Designing a nanobody against ribosomal protein uS17

The target is small ribosomal subunit protein uS17.

Target sequence: MSERNQRKVYVGRVVSDKMDKTITVLVETYKKHPLYGKRVKYSKKYKAHDEHNEAKVGDIVKIMETRPLSATKRFRLVEIVEKAVVL

Starting nanobody, numbered sequentially along its chain: QWQLVESGGGLVQAGGSLRLSCTASGFTIDDYIMGWYRQTAGNEREWVAFIASEDNIHYADSVKGRFTISRDNAKNTVYLQMNSLKPEDTAVYYCATLSKYGPGSKSWGQGTPVTVSS

Backbone model:
């Protein structure tokens, strides 16, 4: 049985870095539909705190649930897992 | 002792499919973020896919719609189903672990070579 206070951890792609100390992270998953059989994309955007403005659009980041920082910001940046390749 | 063992690589014609497997020993894959990377000669390893849970999966743009990452916690194994393979997918494929709750370095398997011929 899971621990009651386990914090959610997501890996996702930064889709916005326009706000100071705030990134928007797209978290995507593909689930096989139980009757249809085709994999279906599910996605959700999360706002995360980026204290030092480290993450940029395109980066793959690890974010972790934290106590609410605002009405919509409930995650923080843990690390940048992969930097975007811009060429 | 901690080990990641990749398998399932080989030679396949363009348009074909392969399923790669990565079996972990010494730790439980559910405690980690699991991923696949690939490397061509003379280049850095590039990210292909990550899975943190069945609900948290990400793919590189170059493989979206063609590759599927999954895991089987009972077998302690991560899979990469590669469909519609292109010659550009030719590389050595590596399984990787990342820490779930804190920063940390990646750990790697030995790699499994994949060659896609035209």
């Amino acid at each position: 049985m899971s621990e009651r206070n386990q914090r959610k951890v997501y890996v996702g792609r930064v889709v916005s870095d326009k706000m100071d100390k705030t990134i928007t992270v797209l978290v995507e998953t593909y689930k096989k539909h139980p009757l249809y059989g085709k994999r279906v994309k599910y996605s959700k955007k999360y706002k995360a705190h980026d204290e030092h403005n480290e993450a940029k659009v395109g980066d793959i980041v690890k974010i972790m649930e934290t106590r609410p920082l605002s009405a919509t910001k409930r995650f923080r940046l843990v690390e940048i897992v992969e930097k975007a390749v811009v060429l | 002792q901690w080990q990641l063992v990749e398998s399932g690589g080989g030679l396949v014609q363009a348009g074909g499919s392969l399923r790669l497997s990565c079996t972990a020993s010494g730790f439980t894959i559910d405690d980690y973020i699991m991923g696949w990377y690939r490397q061509t000669a003379g280049n850095e390893r590039e990210w292909v896919a990550f899975i943190a849970s069945e609900d948290n999966i990400h793919y590189a743009d170059s493989v979206k719609g063609r590759f599927t990452i999954s895991r089987d916690n009972a077998k302690n194994t991560v899979y990469l189903q590669m469909n519609s393979l292109k010659p550009e997918d030719t590389a050595v494929y590596y399984c990787a672990t990342l820490s779930k709750y804190g920063p940390g370095s990646k750990s790697w398997g030995q790699g499994t070579p994949v060659t896609v011929s035209s």

Every structure and outcome here is computed, and none comes from a measurement.

1. Q: In the binder's CDR3 loop, Ser99 and Gly102 both hydrogen-bond through their backbones to target Lys62. What does S99R/G102T do? A: The modelled interaction gets stronger, and this variant becomes the reference, the best design so far and the basis for the next trial. Arg99 and Thr102 keep the bonds to Lys62, while a backbone bond between binder Ile57 and target Glu28 disappears. These contacts do not explain the gain, and neither substitution can be credited alone.

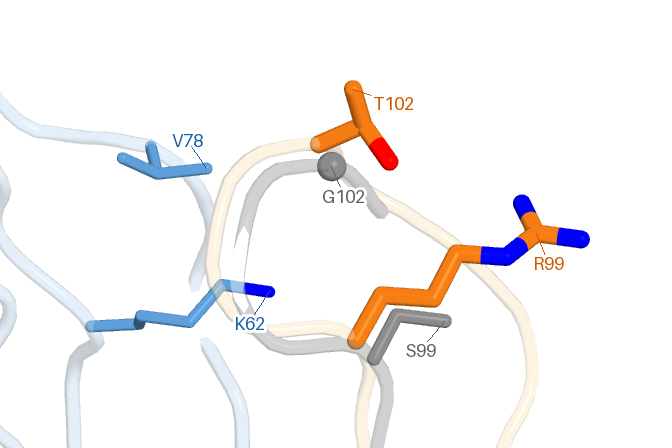
S99R/G102T near target Lys62 and Val78, with old side chains in gray, new ones in orange and target residues in blue. The close-ups each come from a single predicted structure, whose polar contacts are dashed; some don't hold up in repeat predictions, and the text doesn't count them.

2. Q: Binder Asn56, in CDR2, rests against target Tyr10 and hydrogen-bonds to the backbone of Val11 and Glu28. Pro103, in CDR3, lies against target Val78 and Glu79. How does N56Y/P103Y fare? A: It comes out far behind in the prediction and is dropped. The binder can no longer be placed reliably on the target. A bulky ring may be unable to replace asparagine's compact amide against the target backbone, though P103Y could contribute.

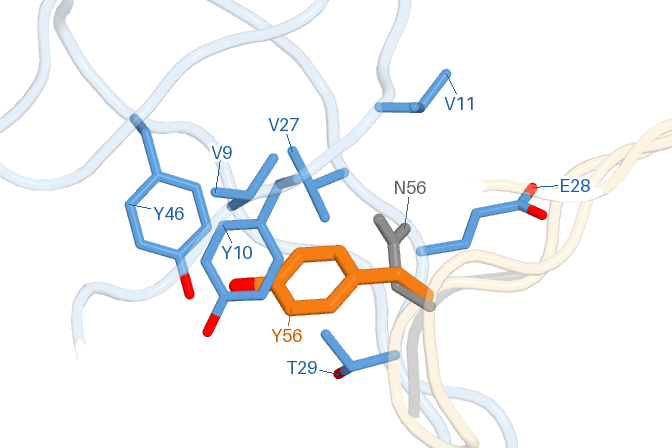
N56Y laid onto the earlier pose, among target residues including Tyr10, Val11 and Glu28.

3. Q: The backbone of binder Thr102 bonds to target Lys62. What happens when T102V replaces its hydroxyl with a methyl group? A: Predicted affinity is about the same, so threonine stays. Val102 makes the same backbone bond, which suggests that the hydroxyl adds little here.

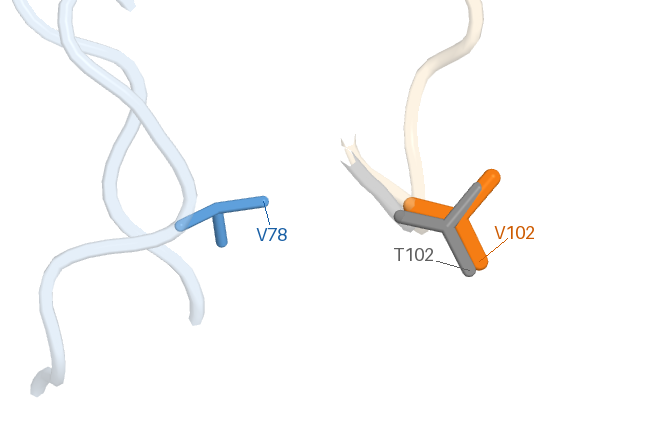
T102V beside target Val78.

4. Q: Binder Pro103 sits against target Val78 and Glu79. What comes of P103R, which introduces a long, positively charged side chain? A: The variant draws level in the prediction, and the reference stands. Arg103 keeps the packing, forms a salt bridge with target Glu54 and hydrogen-bonds to the backbone of Val78. Meanwhile, binder Tyr101 loses its contacts with target Asn5. That loss, or the cost of immobilizing a flexible arginine, may cancel the gains.

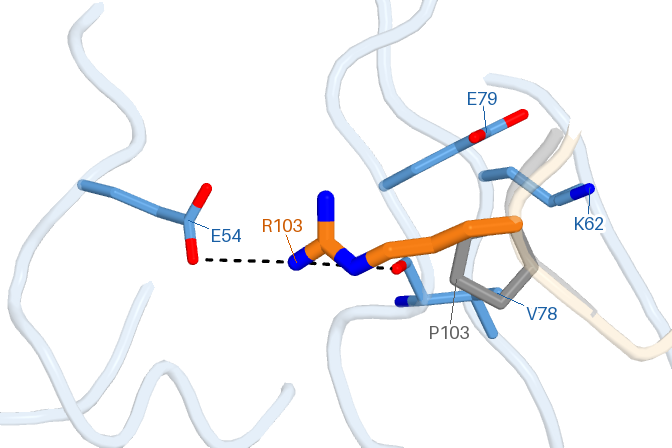
P103R with target Glu54, Lys62, Val78 and Glu79.

5. Q: Phe50, in the binder's CDR2, contacts target Val11, Ile60 and Val81. What is the effect of adding a hydroxyl through F50Y? A: The modelled interface deteriorates sharply, so phenylalanine stays. No dependable binding arrangement emerges for the variant. These target residues form a hydrophobic patch, where a hydroxyl would probably be crowded or stripped of water without finding a hydrogen-bond partner.

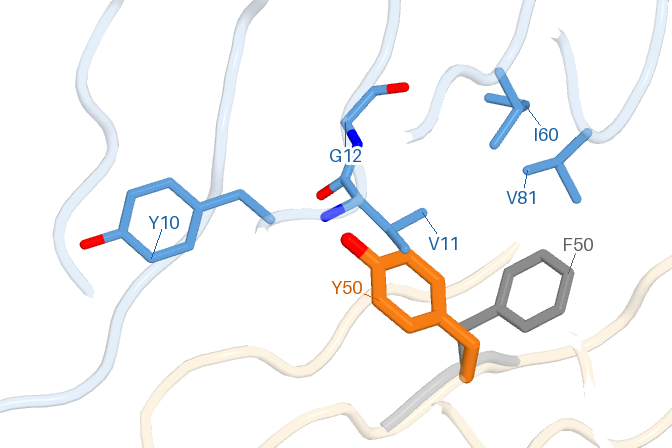
F50Y overlaid on the earlier pose, near target Val11, Ile60 and Val81.

6. Q: Binder Tyr101, in CDR3, touches target Asn5, Val9 and Met64 and hydrogen-bonds to the Asn5 backbone. How does Y101M compare? A: The modelled interaction is essentially unchanged, and tyrosine is retained. Met101 gives up Asn5 but still lies against Val9 and Met64. Covering those nonpolar side chains appears to be the main job of this position, and methionine can do it too.

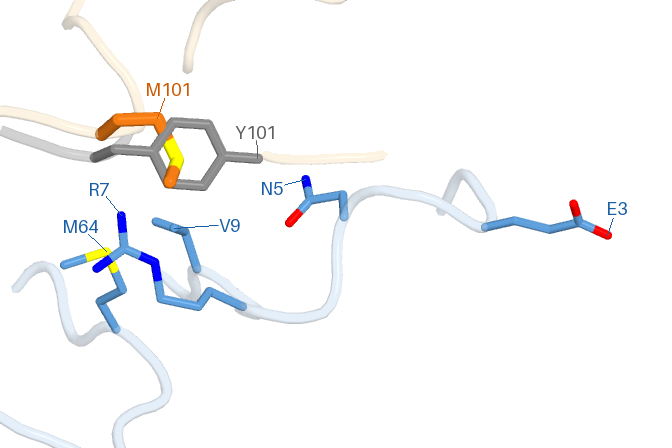
Y101M near target Asn5, Val9 and Met64.

7. Q: Binder His58, in CDR2, leans against target Glu28. What does H58I do? A: Predicted affinity is much higher, making this the new reference. Ile58 contacts target Gly12 and Arg13 instead of Glu28. A branched, nonpolar side chain probably fits this stretch of strand better than a polar ring, since glycine leaves the backbone accessible and arginine has a hydrocarbon stem to lean on.

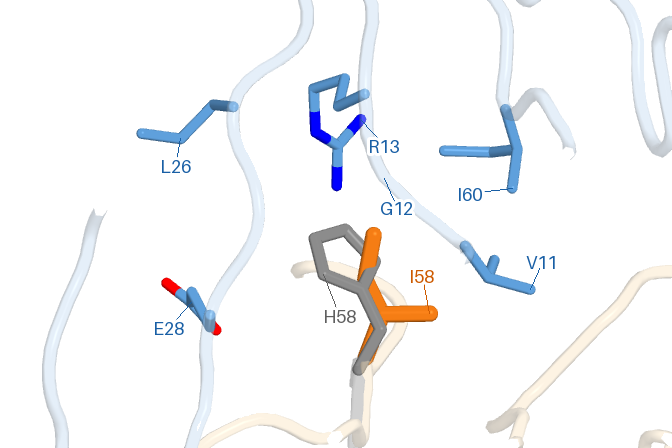
H58I among target Val11, Gly12, Arg13, Glu28 and Ile60.

8. Q: Binder Asp55, in CDR2, pairs backbone to backbone with target Tyr30 and forms a salt bridge with Arg39. Gly104, in CDR3, bonds through its backbone to target Glu79. Where does D55P/G104T land? A: It is about even in the prediction and is not adopted. Pro55 keeps the backbone bond without the salt bridge, Thr104 only grazes Glu79, and binder Glu54 gains contact with target Tyr10. The lost interactions may be worth little, or the new contact may offset them.

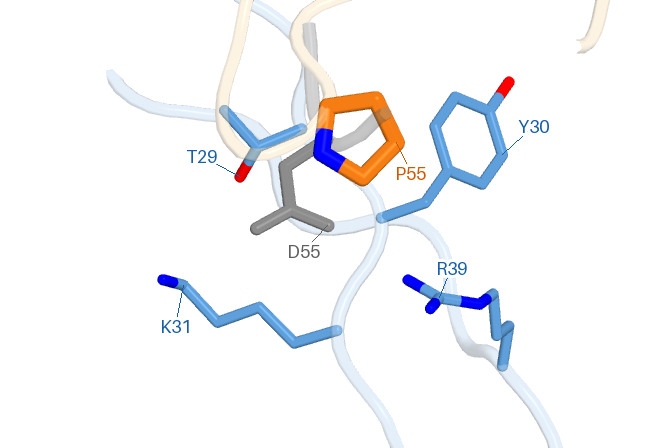
D55P beside target Thr29, Tyr30, Lys31 and Arg39.

9. Q: Binder Phe50 now touches target Val11, Ile60, Val81 and Glu82, while binder Gly104 bonds to target Glu79. What follows from F50V/G104R? A: The modelled interaction gets much weaker, and the pair is discarded. Arg104 keeps the backbone bond, but Val50 reaches only Val11. Binder Tyr37 and Lys106 also lose hold of target Glu82. Valine is probably too short to span the hydrophobic patch, although its effect cannot be separated from that of G104R.

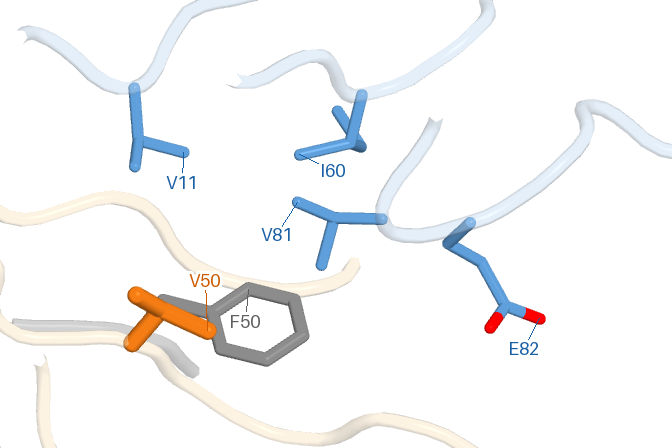
F50V with target Val11, Ile60, Val81 and Glu82.

10. Q: Binder Tyr101 covers target Val9 and Met64, and binder Gly104 has its backbone bond to target Glu79. What if Y101R/G104E puts a charge at each position? A: Predicted affinity is lower, leaving the reference in place. Arg101 keeps the packing and bonds to the backbone of target Arg7, and Glu104 keeps the bond to Glu79, but binder Phe50 loses target Val11. A charge beside nonpolar residues, or repulsion between the glutamates, could be responsible.

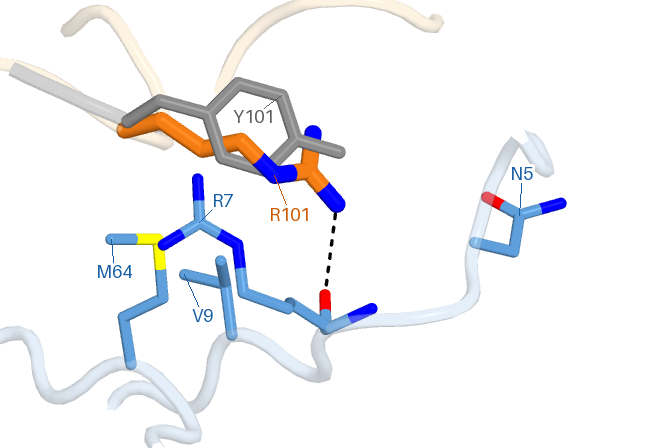
Y101R near target Asn5, Arg7, Val9 and Met64.

11. Q: Binder Asp55 engages target Tyr30 and Arg39, and Leu98, in CDR3, rests on target Val81. How does D55H/L98Q turn out? A: The modelled interface holds steady, and neither substitution is kept. His55 retains the backbone pairing and trades the salt bridge for a further hydrogen bond to the Tyr30 backbone. Gln98 still touches Val81. As with proline, the result suggests that position 55 does not need a negative charge.

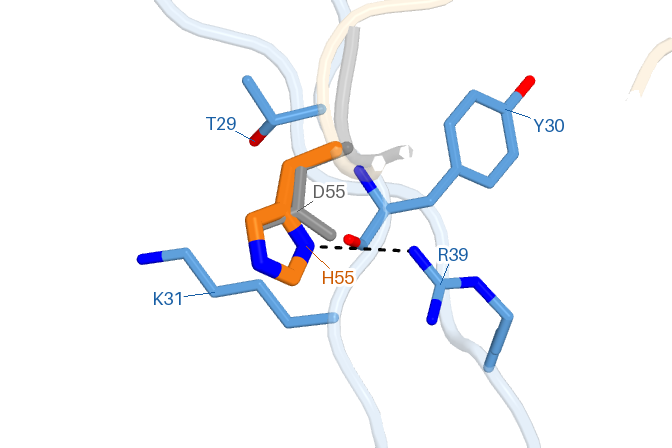
D55H beside target Thr29, Tyr30, Lys31 and Arg39.

12. Q: Binder Pro103 contacts target Val78 and Glu79, and its neighbor Gly104 bonds to that same glutamate. What do the larger side chains of P103F/G104H do? A: Predicted affinity hardly moves, so the reference remains. Phe103 touches only Glu79, and His104 makes no lasting contact with the target. This part of the loop seems to have room for bulk, and the backbone bond at 104 looks dispensable.

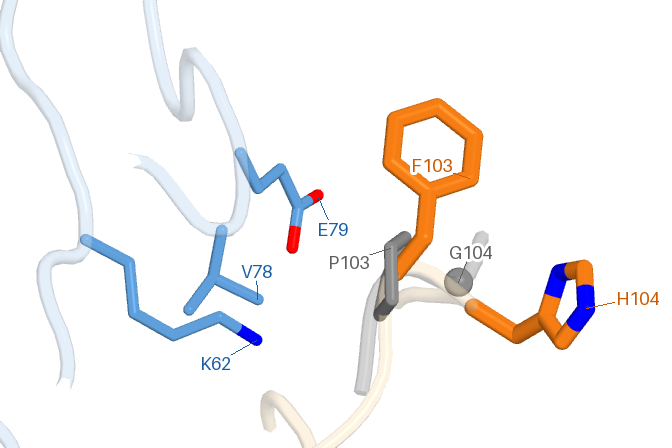
P103F/G104H with target Lys62, Val78 and Glu79.

13. Q: Binder Met34, in CDR1, has no persistent target contact, while binder Ile58 lies against target Gly12 and Arg13. What is the result of M34L/I58V? A: The modelled interface improves, and both substitutions enter the reference. Leu34 also stays clear of the target, whereas Val58 settles against target Val11 and Ile60. The smaller side chain may fit neatly onto the patch that binder Phe50 covers, but Leu34 could also help through the nanobody's internal packing.

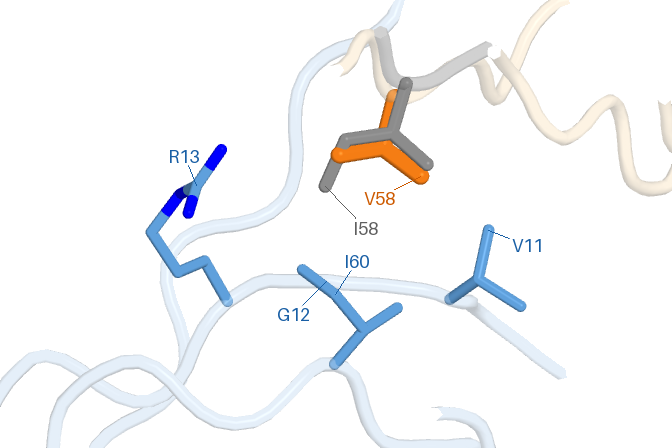
I58V among target Val11, Gly12, Arg13 and Ile60.

14. Q: The backbone of binder Gly104 still bonds to target Glu79. What does G104P do? A: The modelled interaction gets weaker, so glycine stays. Pro104 merely brushes Glu79. Proline has no backbone NH to donate, but the threonine and histidine variants also lost this bond without falling behind. The likelier cause is that proline's ring restricts the shape of the loop.

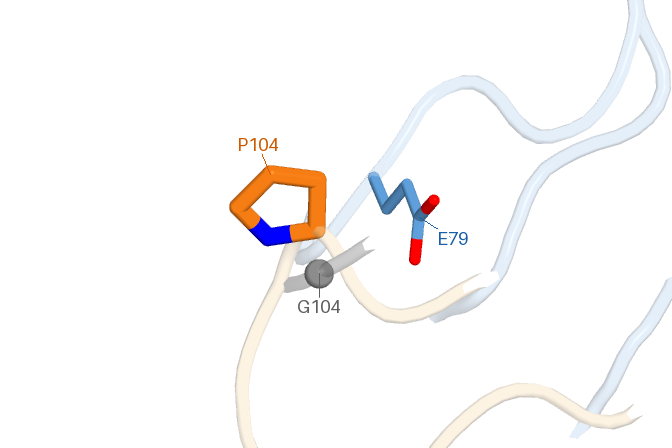
G104P beside target Glu79.

15. Q: Binder Leu34 makes no sustained contact with the target. How does L34T fare? A: Predicted affinity is far lower, and leucine is retained. Thr34 does not engage the target either, yet CDR2 loosens: binder Asp55 stops packing against target Tyr30, binder Ile57 loses a backbone bond to target Glu28 that the reference had regained, and binder Val58 leaves target Ile60. Position 34 usually points into a nanobody's core, so a smaller, polar residue may undermine the support for this loop.

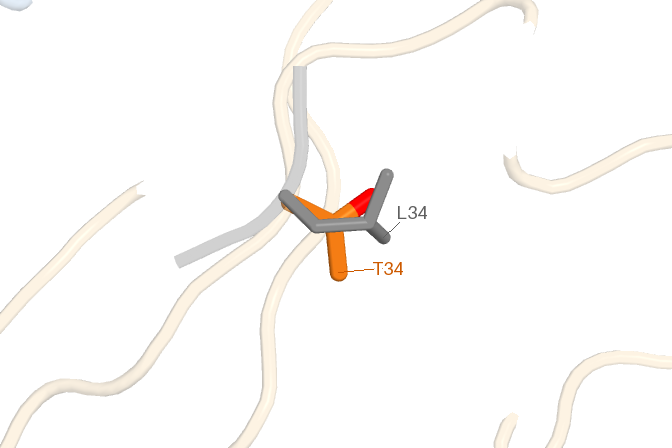
L34T, with the old binder laid onto the new pose and no target residue near enough to draw.

16. Q: Binder Phe50 spans target Val11, Ile60, Val81 and Glu82, and binder Pro103 meets target Val78 and Glu79. What about F50L/P103R? A: The prediction is roughly a tie, and the reference is unchanged. Leu50 only skims Ile60 and Val81, and binder Asp55 loses its packing against target Tyr30. Arg103 keeps proline's contacts, again adding a salt bridge to target Glu54 and a bond to the Val78 backbone. Leucine may supply just enough hydrophobic bulk, or arginine may compensate for it.

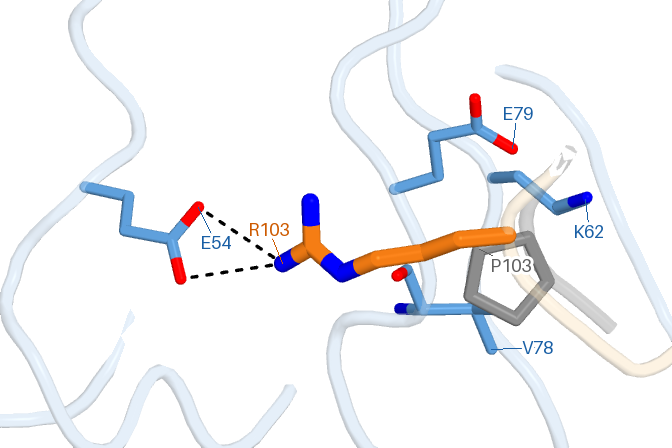
P103R near target Glu54, Lys62, Val78 and Glu79.

17. Q: In the binder's CDR3, Lys100 touches target Val9 and Lys106 forms a salt bridge with target Glu82. What happens with K100Q/K106Y? A: The modelled interface deteriorates, and the pair is set aside. Gln100 still touches Val9, and binder Tyr101 gains contact with target Arg7, but Tyr106 has no stable target partner. Glu82 also loses its contacts with binder Tyr37 and Phe50. Removing the salt bridge plausibly unsettles this cluster, though K100Q may share responsibility.

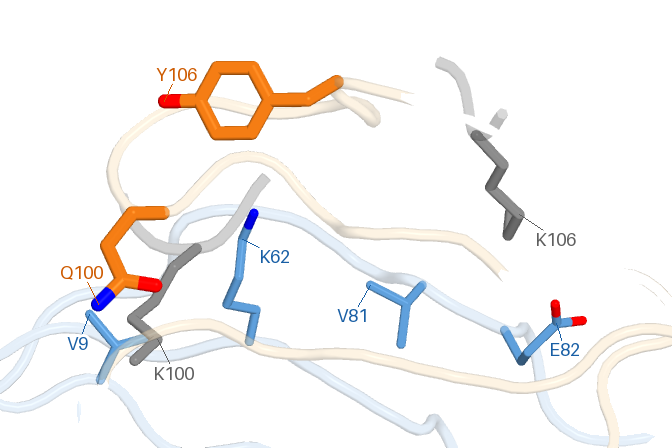
K100Q/K106Y with target Val9, Lys62, Val81 and Glu82.

18. Q: Binder Tyr101 contacts target Asn5, Val9 and Met64, and binder Pro103 contacts target Val78 and Glu79. How does Y101N/P103W compare? A: It comes out behind in the prediction and is not carried forward. Asn101 has only glancing contact with target Arg7, Val9 and Met64, and Trp103 touches just Glu79. Since phenylalanine was tolerated at 103, lost nonpolar coverage at 101 seems the likelier cause, although tryptophan's bulk could matter.

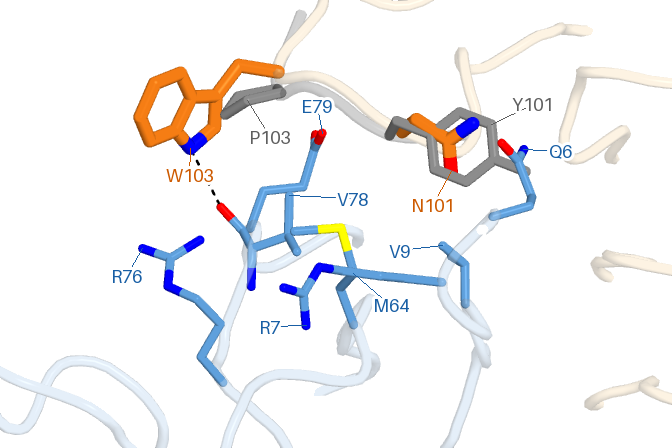
Y101N/P103W among target Arg7, Val9, Met64, Val78 and Glu79.

19. Q: Binder Tyr32, in CDR1, has no regular target contact, while binder Phe50 lies over target Val11, Ile60, Val81 and Glu82. What does Y32R/F50R do? A: The variant falls far behind in the prediction and is rejected. Its position on the target becomes uncertain, so no new contacts can be described. Placing a charge on the hydrophobic patch is the probable cause, but an effect of Y32R cannot be excluded.

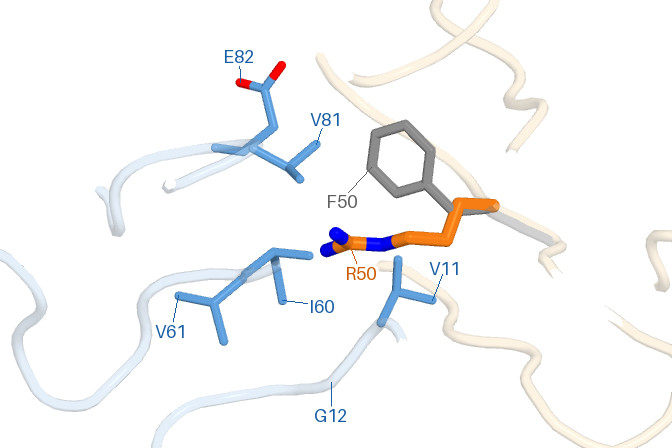
F50R superimposed on the earlier pose, near target Val11, Ile60, Val81 and Glu82.

The best design overall is the reference from trial 13. It differs from the start by M34L/H58V/S99R/G102T, its predicted affinity is much higher, and its interface is modelled with confidence.

Final sequence: QWQLVESGGGLVQAGGSLRLSCTASGFTIDDYILGWYRQTAGNEREWVAFIASEDNIVYADSVKGRFTISRDNAKNTVYLQMNSLKPEDTAVYYCATLRKYTPGSKSWGQGTPVTVSS

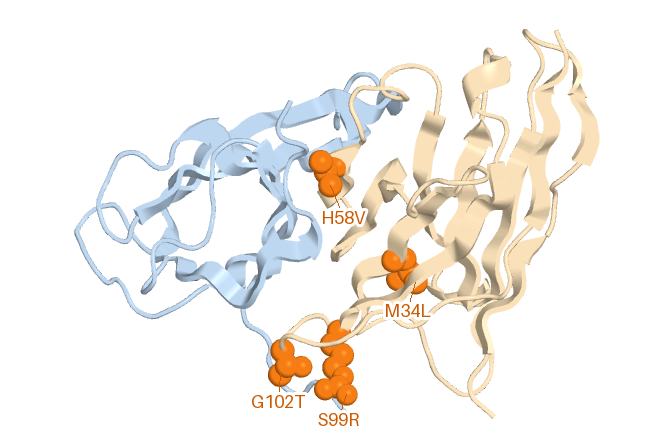
The whole final complex, with the target in pale blue, the binder in pale orange and the side chains that differ from the start as orange spheres.

The predictions favor a binder that covers the target's Val11, Ile60 and Val81 patch with nonpolar side chains. Phenylalanine suits binder position 50, with leucine tolerated alongside P103R. Position 58 prefers a branched hydrophobic residue: isoleucine comes out far ahead of histidine, and valine, paired with Leu34, further ahead still. Nonpolar bulk also suits position 101, where either tyrosine or methionine covers target Val9 and Met64.

Around these contacts, the favored design pairs its CDR2 backbone with target Glu28 and Tyr30, sets binder Asn56 against the target backbone, and holds target Glu82 with binder Tyr37 and a positive Lys106. Binder Arg99 and Thr102, favored as a pair, bond to target Lys62 through their backbones. In the binder's framework, Trp47 lies against target Ile60 and Glu82, and Asp61 forms a salt bridge with target Arg13, though neither position is varied. Binder positions 55, 102 and 103 accept some alternatives, but extra polar contacts at 55 and 103 bring no net predicted gain.

The predictions argue against tyrosine at binder position 50, proline at 104 and threonine at 34, even though that last position lies away from the target. With less certainty, because the substitutions come in pairs, they also disfavor a short or charged residue at 50, a bulky ring at 56, a short polar or charged residue at 101, and loss of the positive charge at 106.